Side-chain swaps in a minibinder against a Pseudomonas OmpR/PhoB-type domain

The target was an OmpR/PhoB-type domain-containing protein from Pseudomonas.

Target sequence: MNSAIDHSPSESFMFDRWRLQSDGTLMHAGRVVHVPPKELCVLRLLLGSAGLVVSKDQLLGAVWPGTDAAEESLTRCIYVLRKLLKEDRDFITTVYGQGYRFDCAVVGPAVRTELSNSI

Starting binder sequence: MEEEVRKFLEEFLKKNPDISKAELIEAMYFYMDENGYSEELDKNMDKMEKMAREVWEEFKKKLALQ

In silico complex, binder last:
């Protein structure tokens, strides 16, 4: 049974001095930073589960649905995201053998989706 | 630079023998960024990734023989 909140597909997130708007626009210090489509999907998933490890399989399945996407495709997306974050690239932490974690406090409406699975 | 990166990758694999090829490539990205090789990586991405895969395959072959 899903909560009524889980139906919001596009959300805004704020972390440190960054803002990811619901339309996919990334803002930092009043400047727009363009995020390509696959990288945007990865970023949204990490922000939505900030502080928790998101597995490689979850990311691959969500971002490349219906394909046998190679793990290297995800690795390249993470590389691009880290370059876009520049000095804040360590907000994305690699958990070797498992996946990735977003290590910055994030403010957004759907940050903790695991709570919706509890009865 | 290339030889320096190769030696780093070999050492990293010894410490983390169960990582995937993709994870070794990611470790290479971090190492090259920390050591001021980011432009060289961006210009030579395919070559450096190929080297990392070769190091990984050589390591796994040696491990299987032990």
């Amino acid at each position: 049974m899903n909560s009524a909140i889980d139906h919001s597909p596009s959300e805004s997130f704020m972390f440190d001095r960054w803002r990811l708007q619901s339309d996919g626009t990334l803002m930092h210090a009043g400047r727009v930073v363009h995020v390509p489509p696959k990288e945007l999907c990865v970023l949204r998933l990490l922000l939505g589960s900030a502080g928790l490890v998101v597995s490689k399989d979850q990311l691959l399945g969500a971002v490349w649905p219906g394909t046998d996407a190679a793990e290297e495709s995800l690795t390249r997306c993470i590389y691009v995201l880290r370059k876009l974050l520049k000095e804040d690239r360590d907000f994305i932490t690699t958990v070797y053998g498992q996946g990735y974690r977003f290590d910055c406090a994030v403010v957004g409406p759907a940050v903790r989706t695991e709570l919706s699975n509890s009865i | 630079m290339e030889e320096e990166v190769r030696k780093f990758l070999e050492e990293f694999l010894k410490k983390n023998p169960d990582i995937s090829k993709a994870e070794l490539i990611e470790a290479m990205y971090f190492y090259m960024d920390e050591n001021g090789y980011s432009e060289e990586l961006d210009k030579n991405m395919d070559k450096m990734e190929k080297m990392a895969r070769e190091v990984w395959e050589e390591f796994k072959k040696k491990l299987a023989l032990q």

All structures and effects on binding were computed, and none was tested by experiment.

(1) The first mutant carried the binder swaps S20I, E26A and E49S. Loop residue S20 had hydrogen-bonded to target E71, and E49 in helix 3 had formed a salt bridge with target R76. E26 in helix 2 had bridged to target R82, hydrogen-bonded to T94 and Y100, and touched T75. Predicted affinity decreased sharply relative to the starting design, which remained the template for further swaps. No reliable bound arrangement emerged. Removing acids that faced target arginines probably contributed, although the swaps were not separated.

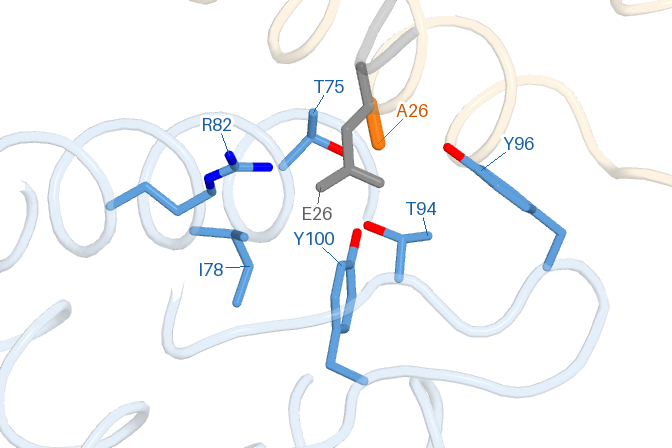
E26A near target T75, R82, T94 and Y100, with the old side chain gray, the new one orange and target residues blue. These views use one predicted model apiece and draw its polar contacts as dashes; the text counts only contacts that most of the models share.

(2) The binder was altered by R53E in helix 3, where the arginine had paired with target E72. Its predicted grip loosened, and the swap was dropped. The complex could not be modeled with confidence. Loss of the positive charge facing that glutamate was a likely cause.

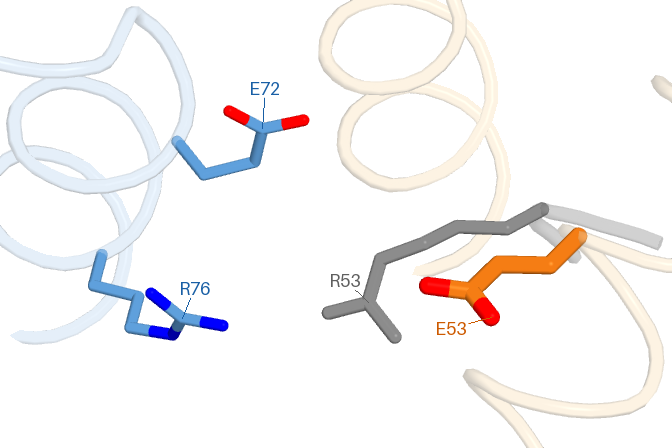
R53E with target E72 and R76.

(3) This mutant combined S20T with K21R. Binder S20 had hydrogen-bonded to target E71, while K21, at the start of helix 2, had no lasting target contact. With these swaps, predicted binding improved, and the mutant became the template. T20 kept the hydrogen bond, and R21 formed a salt bridge with target E72. Arginine's broad charged tip may have reached this acid more readily than lysine, but neither swap was tested alone.

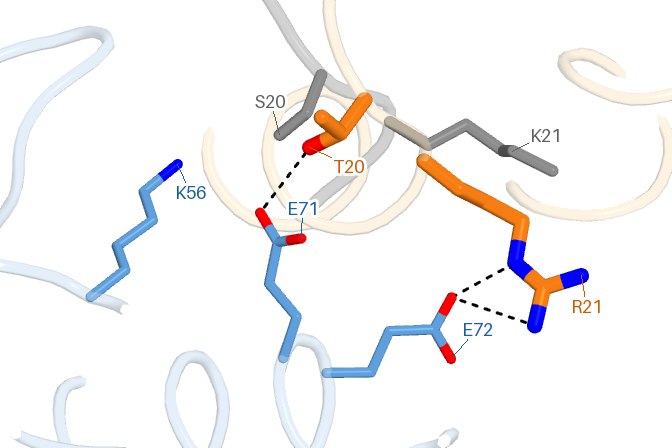
S20T and K21R near target K56, E71 and E72.

(4) R53N replaced the binder arginine that paired with target E72. When introduced into the template, it was predicted to impair binding severely and was discarded. No dependable pose was found. Since both a neutral and an acidic replacement fared poorly, the missing arginine explained the results better than repulsion did.

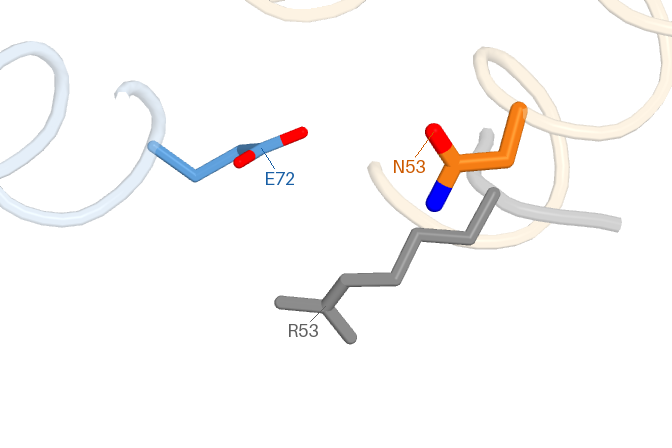
R53N beside target E72.

(5) The next swaps were E26D, D33M and K61A. Binder E26 had engaged target T75, R82, T94 and Y100. D33 in helix 2 only grazed target R89 in this template, and K61 in helix 3 made no regular contact. There was reason to expect stronger binding, and all three swaps were carried forward. D26 kept the R82 salt bridge and hydrogen-bonded to target T94 and Y96, M33 lay against target Y79, R82 and K83, and A61 stayed off the interface. Binder F12 and I19 gained contact with target Y96, and the A22 backbone bonded to target T75. A shorter acid may have allowed closer seating while methionine covered the tyrosine ring and the stems of the basic residues; individual contributions were unresolved.

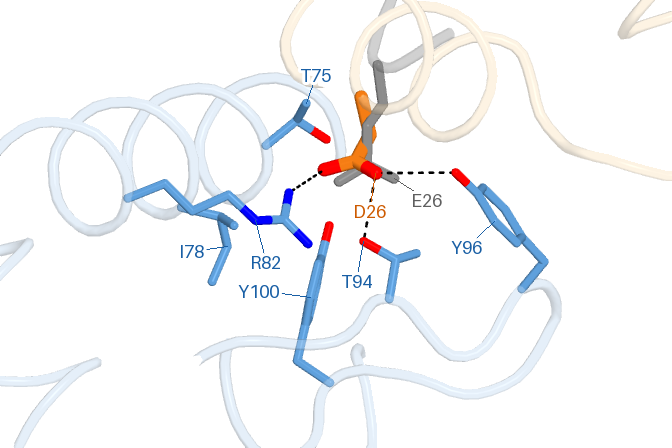
E26D among target T75, R82, T94, Y96 and Y100.

(6) A27K and Y29R were evaluated together in helix 2. Binder A27 had brushed target Y96, while Y29 had rested on target T75 and Y79 and hydrogen-bonded to R76. The mutant was predicted to bind far more weakly than the template and was set aside. K27 reached target Y96, and R29 bonded to target T75 and touched Y79, but it brought positive charge close to target R76. Binder A22, I25 and D26 also lost contacts. Repulsion and the missing aromatic ring were plausible causes, although K27 could have contributed.

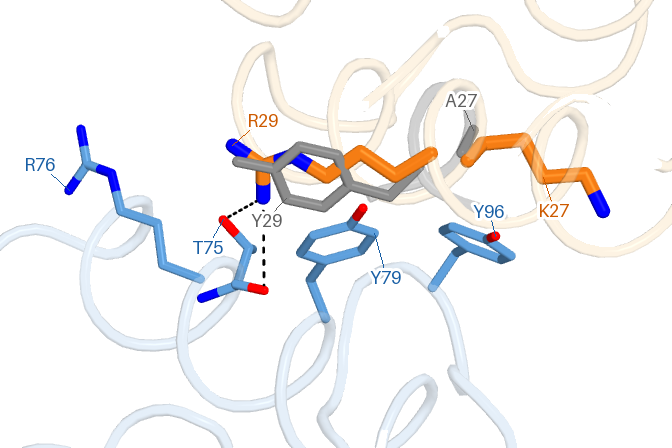
Y29R and A27K with target T75, R76, Y79 and Y96.

(7) E34D shortened an acid in binder helix 2 that had sat near the like-charged target D90. Predicted affinity increased relative to the template, and the swap was kept. D34 formed a salt bridge with target R89, which binder F30 and M33 now also touched. The shorter side chain apparently exchanged a repulsive neighbor for an attractive one.

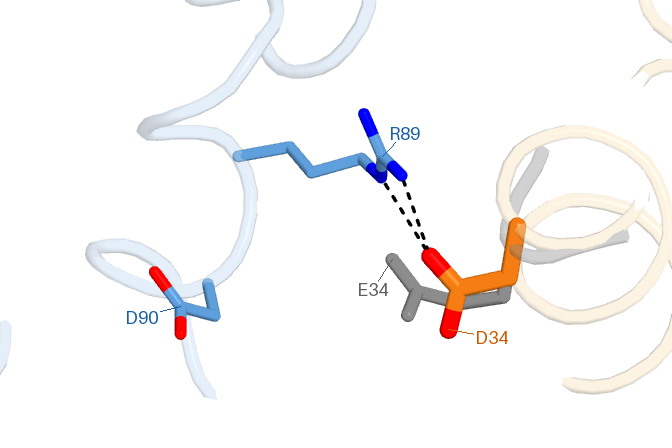
E34D near target R89 and D90.

(8) The binder was altered by A22S and D42E. A22 in helix 2 had nestled against target E71 and E72, and D42 in helix 3 had a hydrogen bond to target Y79 and a salt bridge to K83. The modeled grip loosened, so the template stood. Both new residues retained these interactions, and E42 added packing against the same partners. The contacts did not explain the decline.

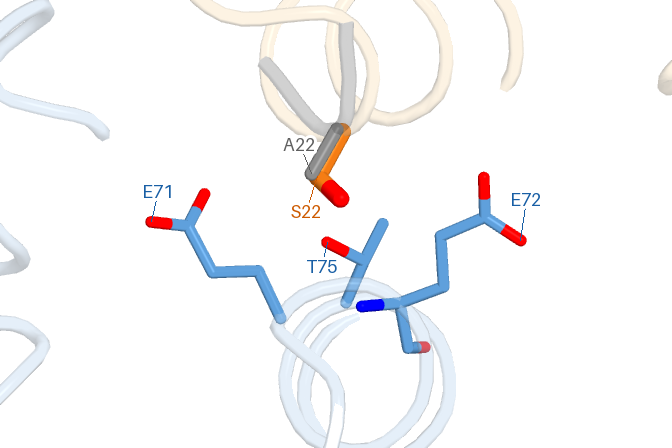
A22S with target E71, E72 and T75.

(9) I19V trimmed a binder loop residue that had leaned on target Y96. With this swap, predicted binding weakened, and isoleucine was retained. V19 still touched the tyrosine but, being one carbon smaller, probably covered the ring less fully.

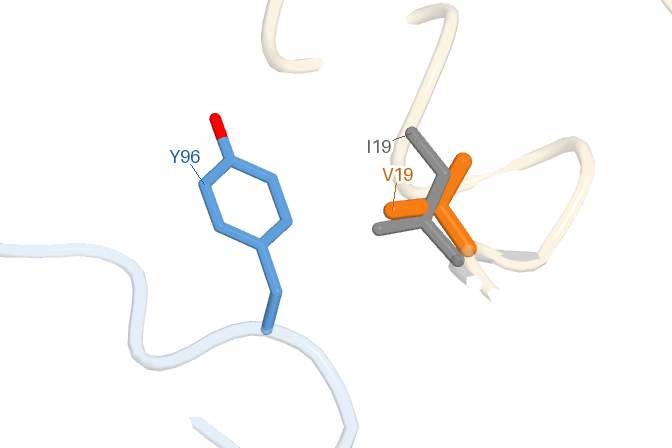
I19V beside target Y96.

(10) A22H and M45W enlarged two binder residues. A22 had contacted target E71 and E72, and M45 in helix 3 had contacted target Y79. Introduced together, they were predicted to impair binding greatly and were not kept. H22 added contact with target K56 and a hydrogen bond to E71, while W45 touched target R76 and Y79. However, binder T20 lost its bond to target E71, and F30 left target R89. The added bulk may have shifted the binder out of its seat.

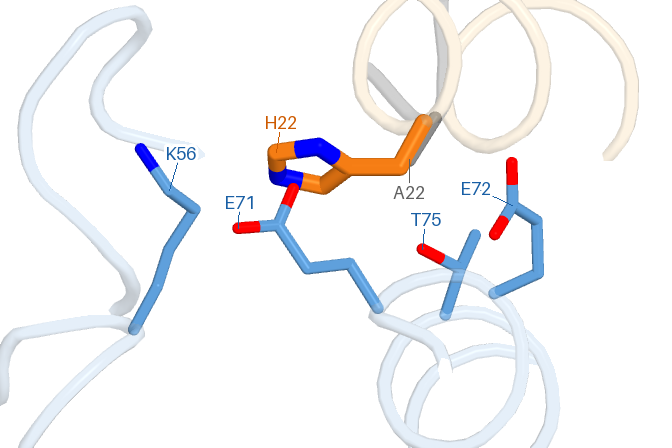
A22H among target K56, E71, E72 and T75.

(11) This mutant carried A22G, E23K and D42S. Binder A22 had touched target E71 and E72, and D42 had engaged target Y79 and K83. E23 in helix 2, though close to the acidic target E71, had bridged to K56, touched Y96 and bonded to the G97 backbone. Much weaker binding was expected, and the template was unchanged. Modeling did not settle on a trustworthy complex. Removing the acidic partners of target K56 and K83 was a likely cause, and glycine may also have destabilized the helix.

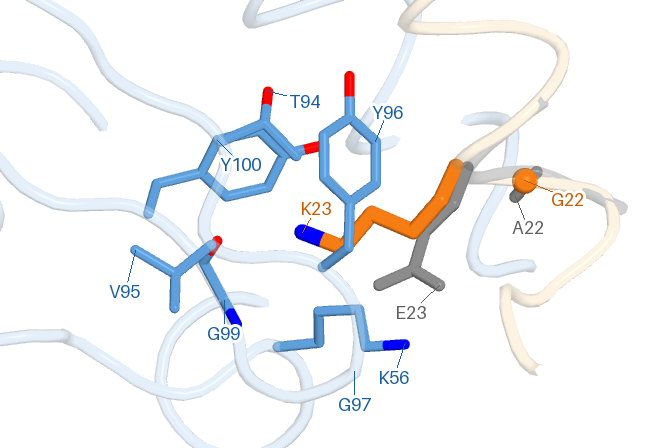
E23K and A22G, laid onto the template's pose, near target K56, Y96 and G97.

(12) F30L, S38E and D46E were evaluated together. Binder F30 in helix 2 had rested on target R82 and R89. In helix 3, S38 had skimmed target Y79 and D46 had paired with target R76. The mutant was predicted to bind more strongly and became the template. L30 retained only the R82 contact, E38 lay against target K83, and E46 had no persistent partner. An acid near that lysine may have helped, but the contacts gave no clear account of the gain.

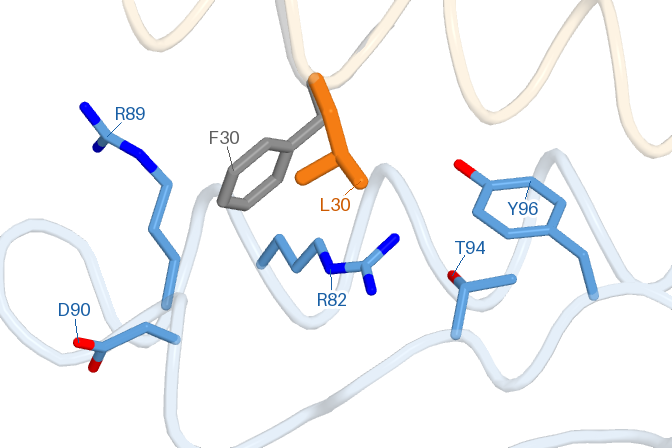
F30L near target R82 and R89.

(13) The next mutant carried T20D, A22P and D34Y. Binder T20 had hydrogen-bonded to target E71, A22 had touched target E71 and E72, and D34 had paired with target R89. Predicted affinity decreased relative to the template, which was retained. D20 bridged to target K56 but sat near the like-charged E71, and P22 kept alanine's contacts. Y34 touched target R89 without pairing with its charge. The new salt bridge may not have offset the repulsion and lost bonds.

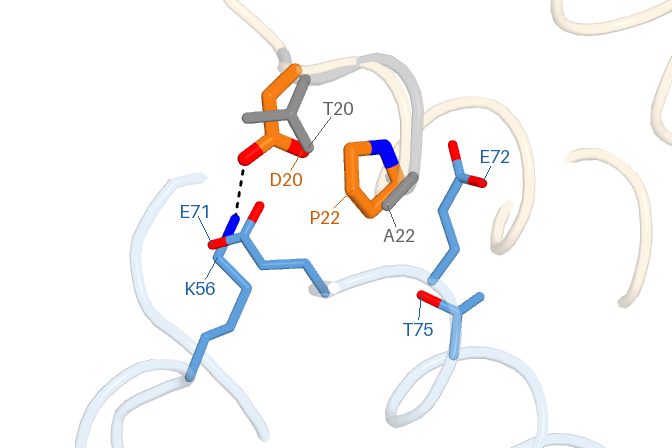
A22P and T20D with target K56, E71 and E72.

(14) The binder was altered by R21I, L30I and E38M. R21 had paired with target E72, L30 had touched target R82, and E38 had touched target K83. The predicted grip was about the same, and the template stayed. I30 and M38 preserved those contacts, while I21 only brushed E72 and binder I25 lost contact with target T75. The R21 salt bridge thus seemed dispensable, unless the other swaps compensated.

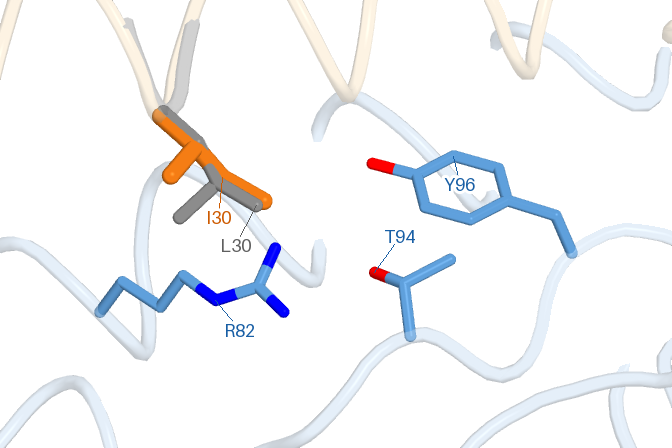
L30I near target R82, T94 and Y96.

(15) D42M and E49H replaced two acids in binder helix 3. D42 had bonded to target Y79 and K83, and E49 to target R76. With these swaps, predicted binding weakened greatly, and both were dropped. M42 made only glancing contact, and H49 had no stable partner. Binder Y29 and M45 also lost target R76, and R53 lost target E72. The acids probably anchored this helix to the target's basic residues.

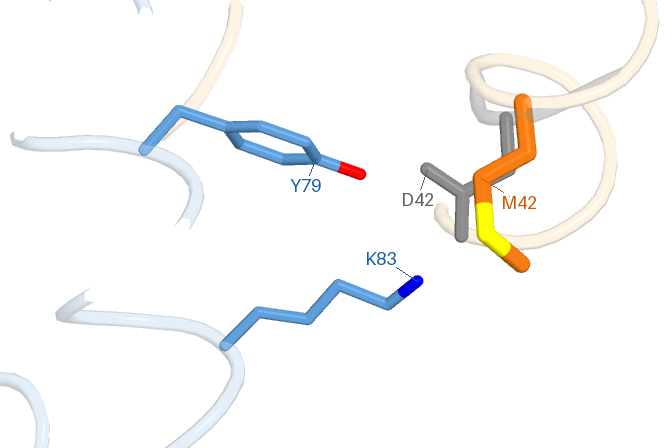
D42M with target Y79 and K83.

(16) This mutant combined D26T, M33Q and L41S. Binder D26 had bonded to target R82 and T94, M33 had spanned target Y79, R82, K83 and R89, and L41 in helix 3 had rested on target Y79. In the template, these swaps were predicted to impair binding severely and were not adopted. T26 and S41 hydrogen-bonded to target Y100 and Y79, respectively, but Q33 scarcely reached the target. The salt bridges to target R82 and R89 disappeared. The new hydrogen bonds apparently could not replace charge pairing and hydrophobic cover.

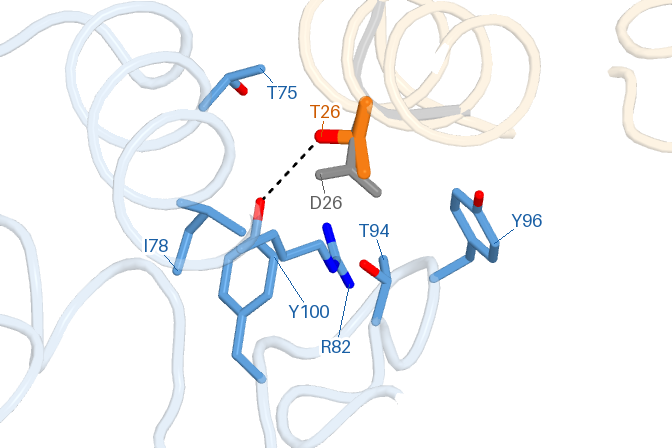
D26T among target T75, R82, T94 and Y100.

(17) D26R reversed the charge of the binder residue that had bonded to target R82 and T94. There was reason to expect far weaker binding, and aspartate was retained. R26 touched target T75 and T94 without either bond. Although binder E38 gained a salt bridge to target K83, F12 and I19 lost target Y96, and T20 lost its bond to target E71. Consistent with the alanine and threonine mutants, this single swap suggested that the site needed an acid.

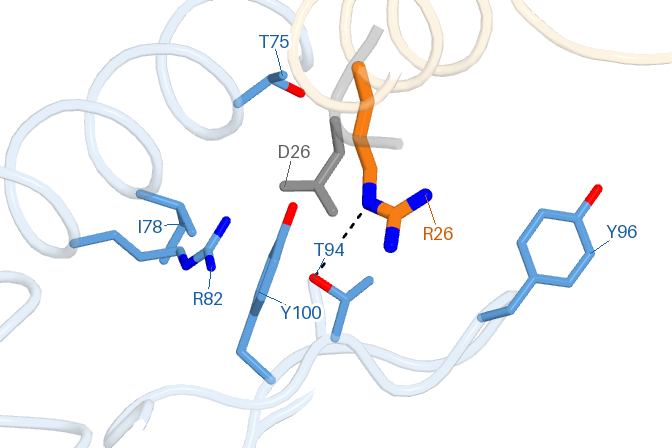
D26R among target T75, R82, T94 and Y96.

The best design was mutant 12, which was predicted to bind far more strongly than the starting binder and had a confidently modeled interface. It carried S20T, K21R, E26D, F30L, D33M, E34D, S38E, D46E and K61A.

Final binder sequence: MEEEVRKFLEEFLKKNPDITRAELIDAMYLYMMDNGYEEELDKNMEKMEKMAREVWEEFKAKLALQ

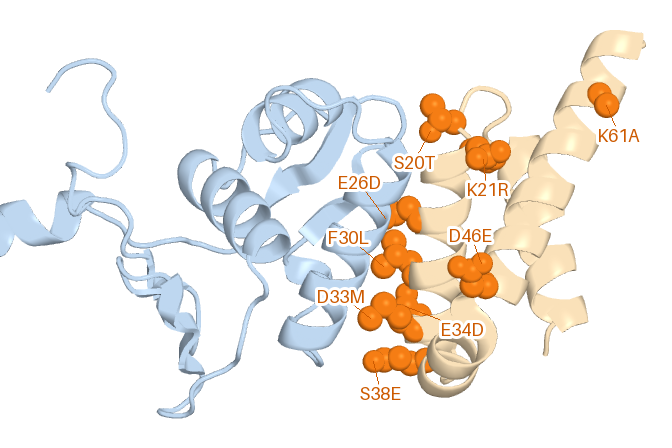
The final complex, with the target pale blue, the binder pale orange and side chains that differ from the start as orange spheres.

Overall, the predictions favored matched charges around hydrophobic contacts with two target tyrosines. Single swaps supported aspartate at binder position 26 facing target R82, aspartate at 34 facing target R89, arginine at 53 facing target E72, and isoleucine at 19 against target Y96. Combined swaps gave less direct support for binder acids at 23, 42 and 49, opposite target K56, K83 and R76, and for binder Y29, M33, L41 and M45 around target Y79. Near target E71, the favored design had a hydroxyl at binder position 20 and alanine at 22; every mutant replacing that alanine fared worse, though always with other swaps present. Binder positions 21, 30 and 38 appeared more tolerant. The predictions argued against removing the anchoring charges, placing basic residues near target R76 or R82, adding bulk at binder positions 22 and 45 together, and trading hydrophobic cover of target Y79 for polar side chains.